The starting design is a 75-residue helical minibinder that rests its three helices against a largely hydrophobic stretch of its target, a PRC-barrel domain-containing protein. Every structure and binding effect described here is computed, not measured.

The target sequence: MRRDRFSGRIAGVGSRSGVRVVVGHWVDSPLGSFTDVMVAEPDGTRVLLAPTQEVADFVATTYRFDRVVIGPVAGVVSGSGRRSAWEVSSAELRLSVRVGRRTLLGWALRLVPRAVATAPAWTAVTDPVARVLLRGVRTRGSAAHGRREFYGATDHHRVRSATGTWQGTDLGPLAPVSPEPGFGFGSTPERPSVTTLTSTVEVPGG

The starting binder sequence: DDIIEKFVRKMIELVKKFKNSKDREEKMEIFIEMAAAVGFDFRKYFKENGLKPTEKNVEKFFEEFLKRYKRRLRQ

Structure prediction before any mutation:
């Protein structure tokens, strides 16, 4: 059994246009540093924006999409904590996210030592808690090819604002991530947020 | 009683409280108690046993915890 670890942050936002966006900003992973974006269009079409085919293939083992776009995806996160800002761009997306205050969940997560928080075994506790407290969010699950994925969250912040365009059309003001985007596993909380985490992927046979 | 046994009893009580609560804010408070308990008992266990929190040692801690947890639920 081999374990691959991805450390970074996930930002989930909705918009008045009905476009919902989930950005993965990964700073330490077997695939290097990269940004990927999952976009749900108002009609429910699910789009993956990935910088390389390798990243796209990895993300698609866990999540489902109707269209995959391979091409440069720039993700710049400046600052830290509640003053951080995200600038995300690709051929079809321009997104600016301003991070807000640490949530009560974020403060609770900081009570858990990092070694515990990022251990797959801890998700036995966090998974049922997330399902109830975050209305169906999961922290463990199965992926394609017998893989298992475990989200080890270490911090959680509100999103203060989000602006940008999708395919040239203004997103409009920040809104809840609703309806649920349909990407699958791990689903983003309805209230816009940024989660700091280490994701562990167990690969059979190693 | 050793540290893991005390931690197991505490977690069983907190899980029961979480399941029985009907209020989301109360469930969040119970989760905060769980987080605090694991942080305290984890540090105490590793300090008293002279262990570093390597991935291997953390896995052993949880394996022992789950073993004792399941045993107590069957009693």
């Amino acid at each position: 059994m081999r374990r691959d670890r991805f450390s970074g942050r996930i930002a989930g936002v909705g918009s008045r246009s009905g476009v919902r966006v989930v950005v993965g900003h990964w700073v330490d992973s077997p695939l290097g540093s990269f940004t990927d974006v999952m976009v749900a269009e108002p009609d429910g079409t699910r789009v993956l924006l990935a910088p390389t085919q390798e990243v796209a293939d990895f993300v698609a083992t866990t999540y489902r999409f109707d269209r995959v776009v391979i091409g440069p995806v720039a993700g710049v996160v400046s600052g830290s904590g509640r003053r951080s800002a995200w600038e995300v761009s690709s051929a079809e997306l321009r997104l600016s996210v301003r991070v807000g205050r640490r949530t009560l969940l974020g403060w609770a997560l900081r009570l858990v030592p990092r070694a515990v928080a990022t251990a797959p075994a801890w998700t036995a506790v966090t998974d049922p808690v997330a399902r109830v407290l975050l209305r169906g969010v999961r922290t463990r699950g199965s992926a394609a090819h017998g893989r298992r994925e475990f989200y080890g969250a270490t911090d959680h912040h509100r999103v203060r604002s989000a602006t940008g365009t999708w395919q040239g059309t203004d997103l409009g003001p920040l809104a809840p991530v609703s309806p649920e985007p349909g990407f699958g596993f791990g689903s983003t909380p309805e209230r816009p947020s940024v989660t700091t985490l280490t994701s562990t992927v167990e690969v059979p046979g190693g | 009683d050793d540290i893991i046994e005390k931690f197991v009893r505490k977690m069983i009580e907190l899980v029961k409280k979480f399941k029985n609560s009907k209020d989301r804010e109360e469930k969040m408070e119970i989760f905060i108690e769980m987080a605090a308990a694991v942080g305290f008992d984890f540090r105490k266990y590793f300090k008293e046993n002279g262990l570093k929190p390597t991935e291997k040692n953390v896995e052993k801690f949880f394996e022992e915890f789950l073993k004792r947890y399941k045993r107590r639920l069957r009693q």

Helix 2 makes much of the contact, with Met28, Phe31, Val38 and Phe42 lying along target residues that include Leu105, Val112, Val116 and Trp122. From helix 1, Phe18 meets target Val129, Val132 and Leu133. Helix 3 sets Phe62 against target Trp122, while Glu55 and Glu59 form salt bridges with target Arg3. Each variant mutates the parent, meaning the best binder so far.

Is predicted binding enhanced by the variant with alanine 36 to arginine and glutamate 55 to phenylalanine?

No, it is greatly diminished, and the parent stays. Ala36 only grazes target Leu111, whereas Glu55 pairs with target Arg3 and Arg5. The variant cannot be placed reliably on the target. Losing those salt bridges may contribute, but neither mutation is tested alone.

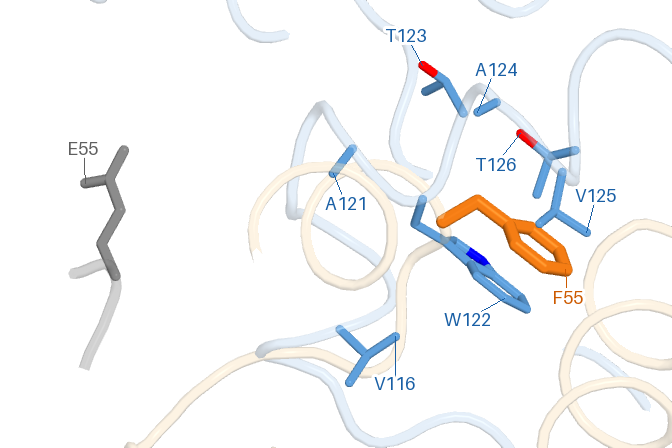
Glutamate 55 to phenylalanine is overlaid on the parent's pose, with the old side chain gray, the new one orange, and target residues including Val116 and Trp122 blue. Only one of the repeated predictions is pictured each time, with dashes for its possible hydrogen bonds; the text follows the consensus of the predictions, so the two can differ.

Do alanine 35 to valine and alanine 36 to tyrosine confer improved recognition of the target?

No, predicted recognition worsens sharply, and both are dropped. Ala35 rests on target Leu111 and Ala36 brushes it, while the variant has no dependable binding mode. Branched valine may suit the helix poorly, or tyrosine may crowd the surface.

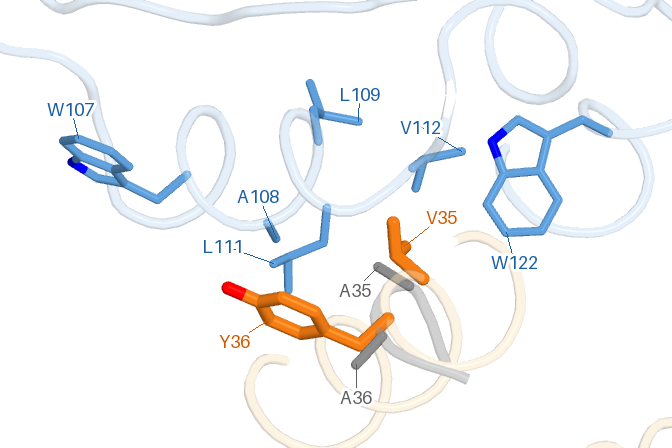
Alanine 35 to valine and alanine 36 to tyrosine are overlaid on the parent's pose by target Ala108, Leu111 and Val112.

Does glutamate 59 to glutamine render the binder less effective?

No; it is predicted to be about equally effective, and the parent is retained. The salt bridge to target Arg3 dwindles to a faint touch from the neutral amide, suggesting that this charge pair adds little.

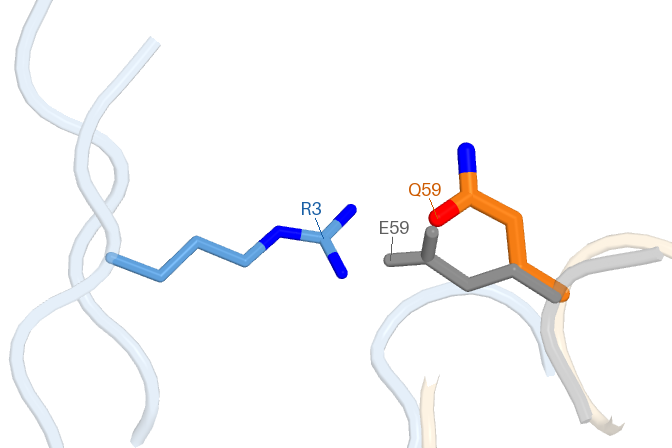
Glutamate 59 to glutamine is shown with target Arg3.

Does binding rise after arginine 24 to phenylalanine?

No, computed binding falls steeply, so arginine stays. Binder Arg24 lies against target Arg135 despite their shared positive charge, and with phenylalanine no convincing complex emerges. Arginine's reach or polar tip may be worth more than the repulsion costs.

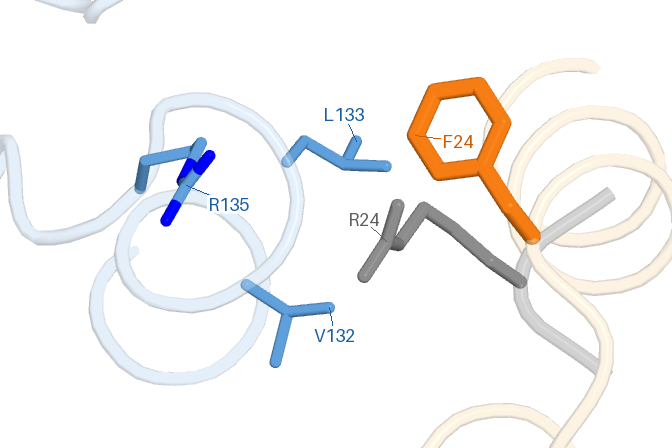
Arginine 24 to phenylalanine is shown with target Val132, Leu133 and Arg135.

True or false: with valine 15 to methionine, the binder no longer binds as well as the parent?

False; it is predicted to bind better, and becomes the parent. Val15, in helix 1, has no lasting contact, but the longer methionine reaches target Val125 and Pro128, probably filling a hydrophobic gap. Binder Met11, Phe62 and Leu66 also gain contacts with target Trp122, Ala119 and Ala121, respectively, although Glu55 loses its bridge to target Arg3.

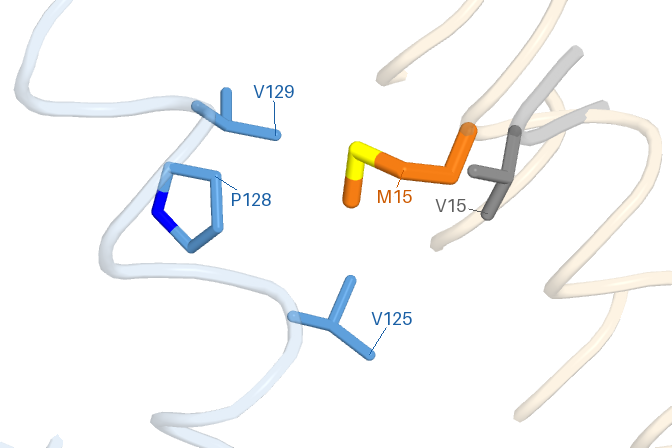
Valine 15 to methionine is shown with target Val125, Pro128 and Val129.

Is binding enhanced by arginine 24 to tryptophan with methionine 28 to arginine?

No, modelled binding is much diminished, and neither is kept. In this parent, Arg24 hydrogen-bonds to the backbone of target Val132 and Leu133, and Met28 nestles among target Leu104, Leu105 and Leu133. The variant's placement is uncertain. Disrupting those bonds and putting a charge among leucines are both plausible causes.

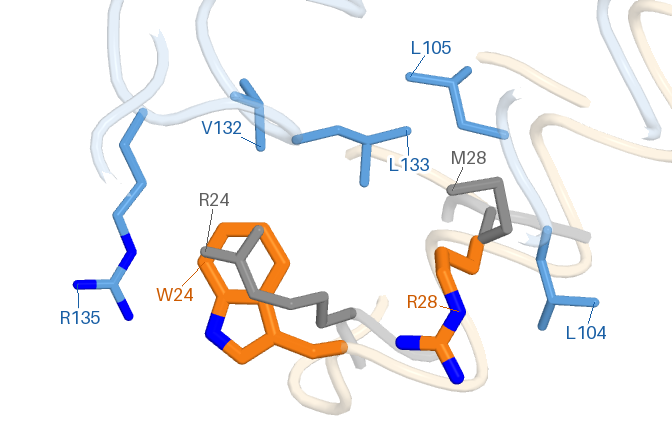
Arginine 24 to tryptophan and methionine 28 to arginine appear with target Leu104, Leu105, Leu133 and Arg135.

Does phenylalanine 18 to leucine improve recognition of the target?

No, predicted recognition worsens, and phenylalanine remains. Leucine still meets target Val129 and Val132 but misses Leu133. Binder Met11, Met15 and Arg24 also lose interactions, while Phe31, Glu55 and Leu66 gain some. The larger ring seems to seat helix 1 better.

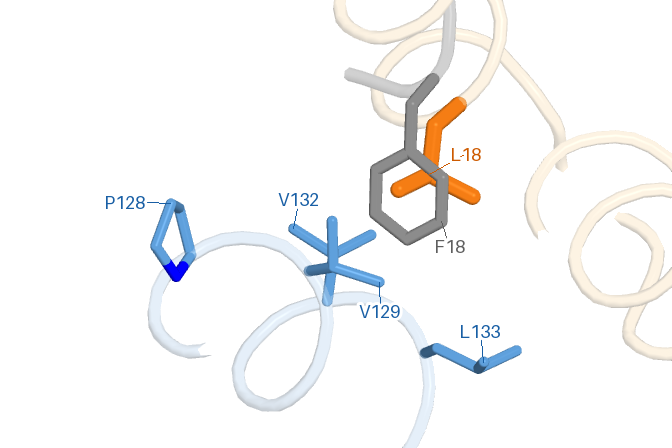
Phenylalanine 18 to leucine is shown with target Val129, Val132 and Leu133.

Does arginine 24 to glutamate make the binder less effective?

Yes, it is predicted to be less effective, and is set aside. A negative charge might be expected to attract target Arg135, but the shorter glutamate merely skims target Leu133. Its side chain cannot donate arginine's hydrogen bonds to the target backbone, which likely matters more than relieving the repulsion.

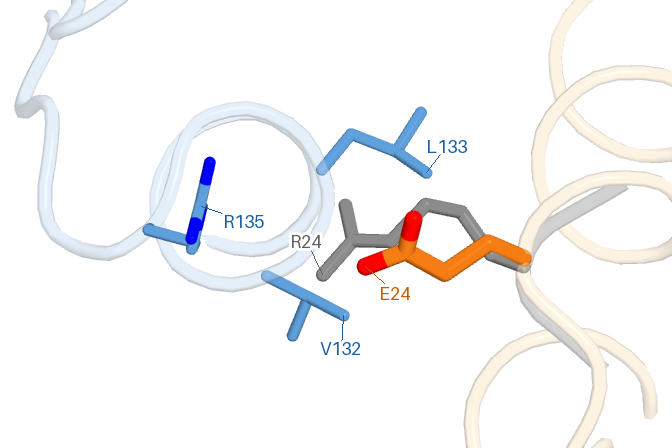
Arginine 24 to glutamate is shown with target Val132, Leu133 and Arg135.

Does binding rise after phenylalanine 18 to arginine and glutamate 59 to arginine?

No, predicted binding falls heavily, and the parent stands. No trustworthy pose is found. One new charge replaces the ring covering target Val129, Val132 and Leu133, and the other replaces the salt-bridge partner of target Arg3. Lost hydrophobic cover or new repulsion could be responsible.

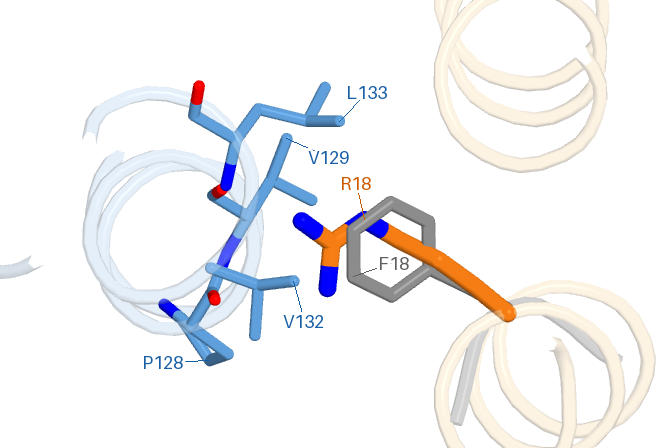
Phenylalanine 18 to arginine is overlaid on the parent's pose by target Val129, Val132 and Leu133.

Is it true that methionine 11 to isoleucine with glycine 39 to glutamate binds less well than the parent?

True, it is computed to bind less well, and both are discarded. Met11 lies against target Trp122 and Val125, whereas isoleucine only brushes Val125. Glu39 makes fuller contact with target Leu111 and Pro113, but brings a charge to a nonpolar patch. Either mutation could account for the decline.

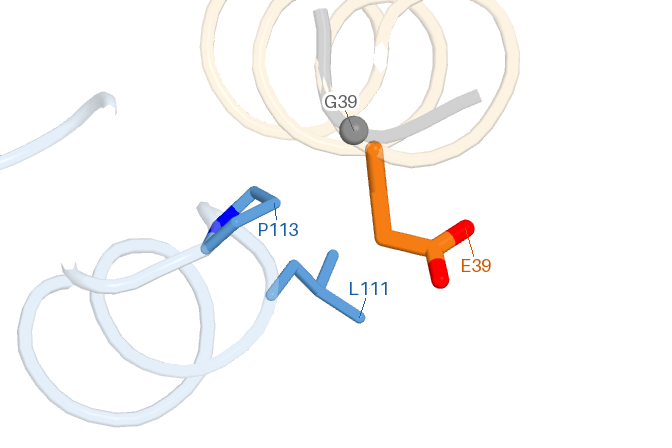
Glycine 39 to glutamate is shown with target Leu111 and Pro113.

Is binding enhanced by the alanine 35 to asparagine variant?

Yes, predicted binding is enhanced, giving a new parent. From helix 2, asparagine keeps alanine's contact with target Leu111, adds Val112 and hydrogen-bonds to the backbone of Ala108. A polar group probably suits this greasy surface because it finds a backbone partner.

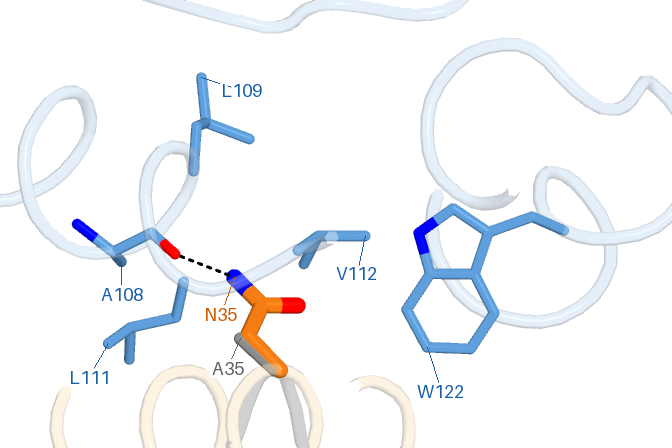
Alanine 35 to asparagine is shown with target Ala108, Leu111 and Val112.

Do phenylalanine 31 to tryptophan and glutamate 59 to valine confer better recognition?

No, modelled recognition is far worse, and neither carries forward. Phe31 fits among target Leu105, Ala108 and Val129, and Glu59 pairs with target Arg3; the variant has no reliable placement. Since glutamine at 59 is tolerated, the bulkier ring is a suspect, though valine could also unsettle helix 3.

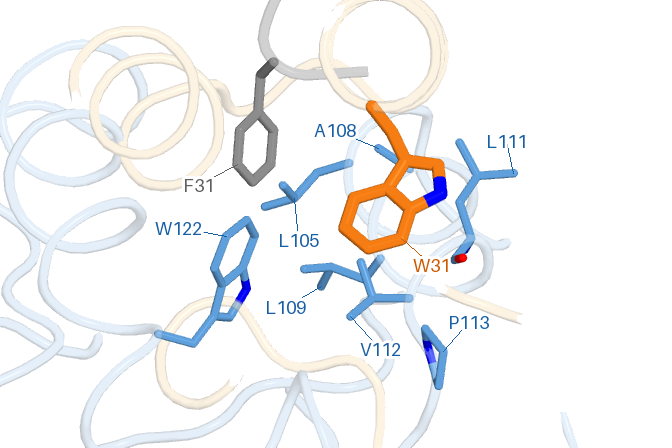
Phenylalanine 31 to tryptophan is overlaid on the parent's pose by target Leu105, Ala108 and Leu109.

Do methionine 11 to glutamine and glycine 39 to alanine render the binder less effective?

No, it is predicted to be more effective, and both enter the parent. Gln11 preserves the contact with target Trp122, while Ala39, like glycine, touches the target only lightly. Binder Tyr69 newly meets target Ala124 and Val125. Alanine may steady helix 2, but the credit cannot be divided.

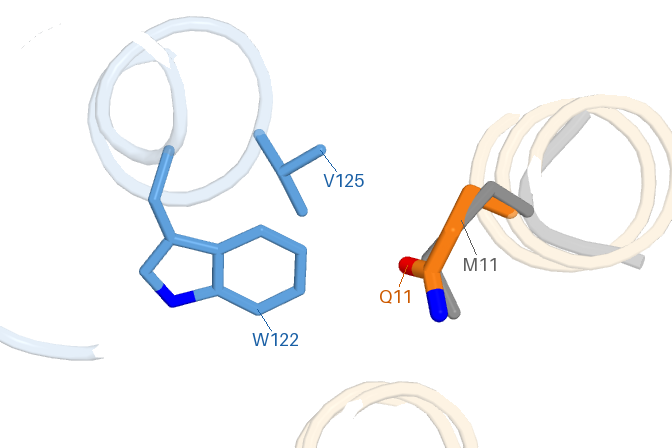
Methionine 11 to glutamine is shown with target Trp122 and Val125.

Does binding rise after glutamine 11 to asparagine?

No, computed binding falls sharply, and glutamine stays. The shorter amide meets target Val125 instead of Trp122, and binder Met34 loses target Val129. As the isoleucine variant also hints, reaching that tryptophan appears important.

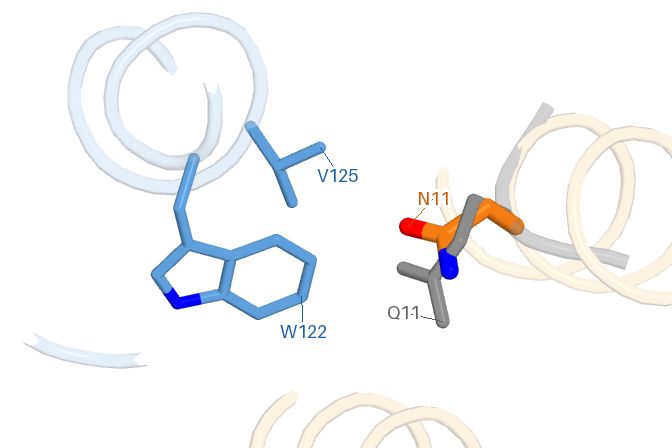
Glutamine 11 to asparagine is shown with target Trp122 and Val125.

True or false: with lysine 19 to leucine and alanine 36 to lysine, the binder falls short of the parent?

False; it is predicted to bind better, and takes over as parent. Neither residue at 19 has a persistent target contact. Lys36 leans on target Leu111, which alanine hardly reaches, while binder Met28 and Ile32 lose target Leu133 and Leu104, respectively. Lysine's hydrocarbon stem may help, but these mixed changes do not fully explain the gain.

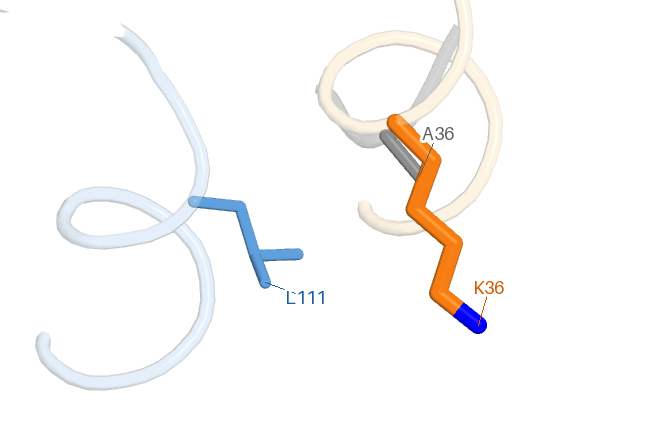
Alanine 36 to lysine is shown with target Leu111.

Is binding enhanced by arginine 43 to lysine?

No, predicted binding is essentially unaltered, so arginine remains. Lysine gives up arginine's contact with target Pro113, suggesting that this part of the interface contributes little.

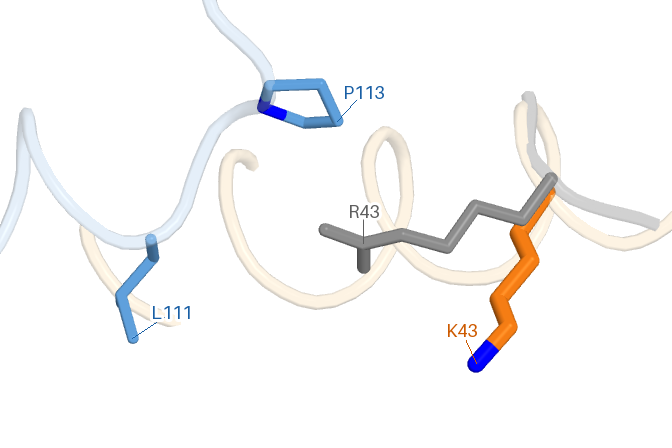
Arginine 43 to lysine is shown with target Leu111 and Pro113.

Do alanine 39 to isoleucine and glutamate 59 to aspartate improve recognition?

No, predicted recognition worsens, and the parent is kept. Asp59 preserves the bridge to target Arg3. Ile39 spreads beyond target Pro113 onto Leu111 and Val112, but binder Asn35 and Lys36 lose Leu111, and Val38 loses Val112. The added bulk may displace its neighbours, though aspartate's share is unknown.

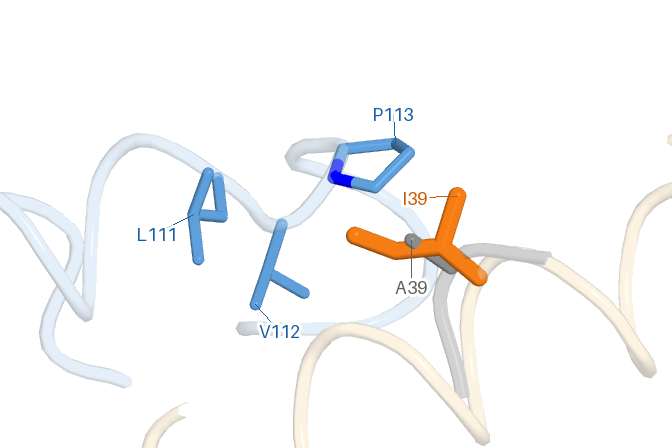
Alanine 39 to isoleucine is shown with target Leu111, Val112 and Pro113.

Which design is best overall?

It carries Gln11, Met15, Leu19, Asn35, Lys36 and Ala39. Its interface is modelled with confidence, and it is predicted to bind far better than the start.

Its sequence: DDIIEKFVRKQIELMKKFLNSKDREEKMEIFIEMNKAVAFDFRKYFKENGLKPTEKNVEKFFEEFLKRYKRRLRQ

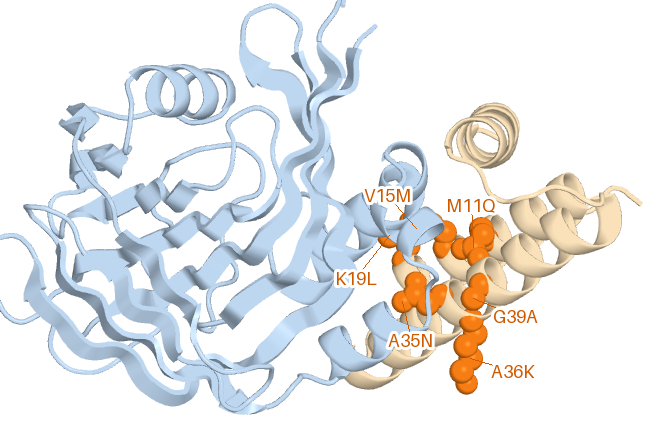
The whole final complex shows the target in pale blue, the binder in pale orange, and side chains that differ from the start as orange spheres.

What does this target want from a binder?

The predictions favor broad hydrophobic cover. Binder Met15 and Phe18 cover the target from Val125 to Leu133, Met28 and Phe31 meet the leucines around Leu105, and Val38, Phe42 and Phe62 surround Val116. Position 11 fares best with enough length to reach target Trp122. Polar side chains are favored where they bond to the target backbone, as Arg24 and Asn35 do. Ala39, Lys36 and Leu19 are supported only through paired mutations, while the charge at 59 and the contact at 43 seem dispensable.

The predictions argue against shrinking binder residues 11 or 18, and against swapping Arg24 for an aromatic or acidic residue. Less certainly, they disfavor charges at 18 or 28, a larger ring at 31 and bulk at 39.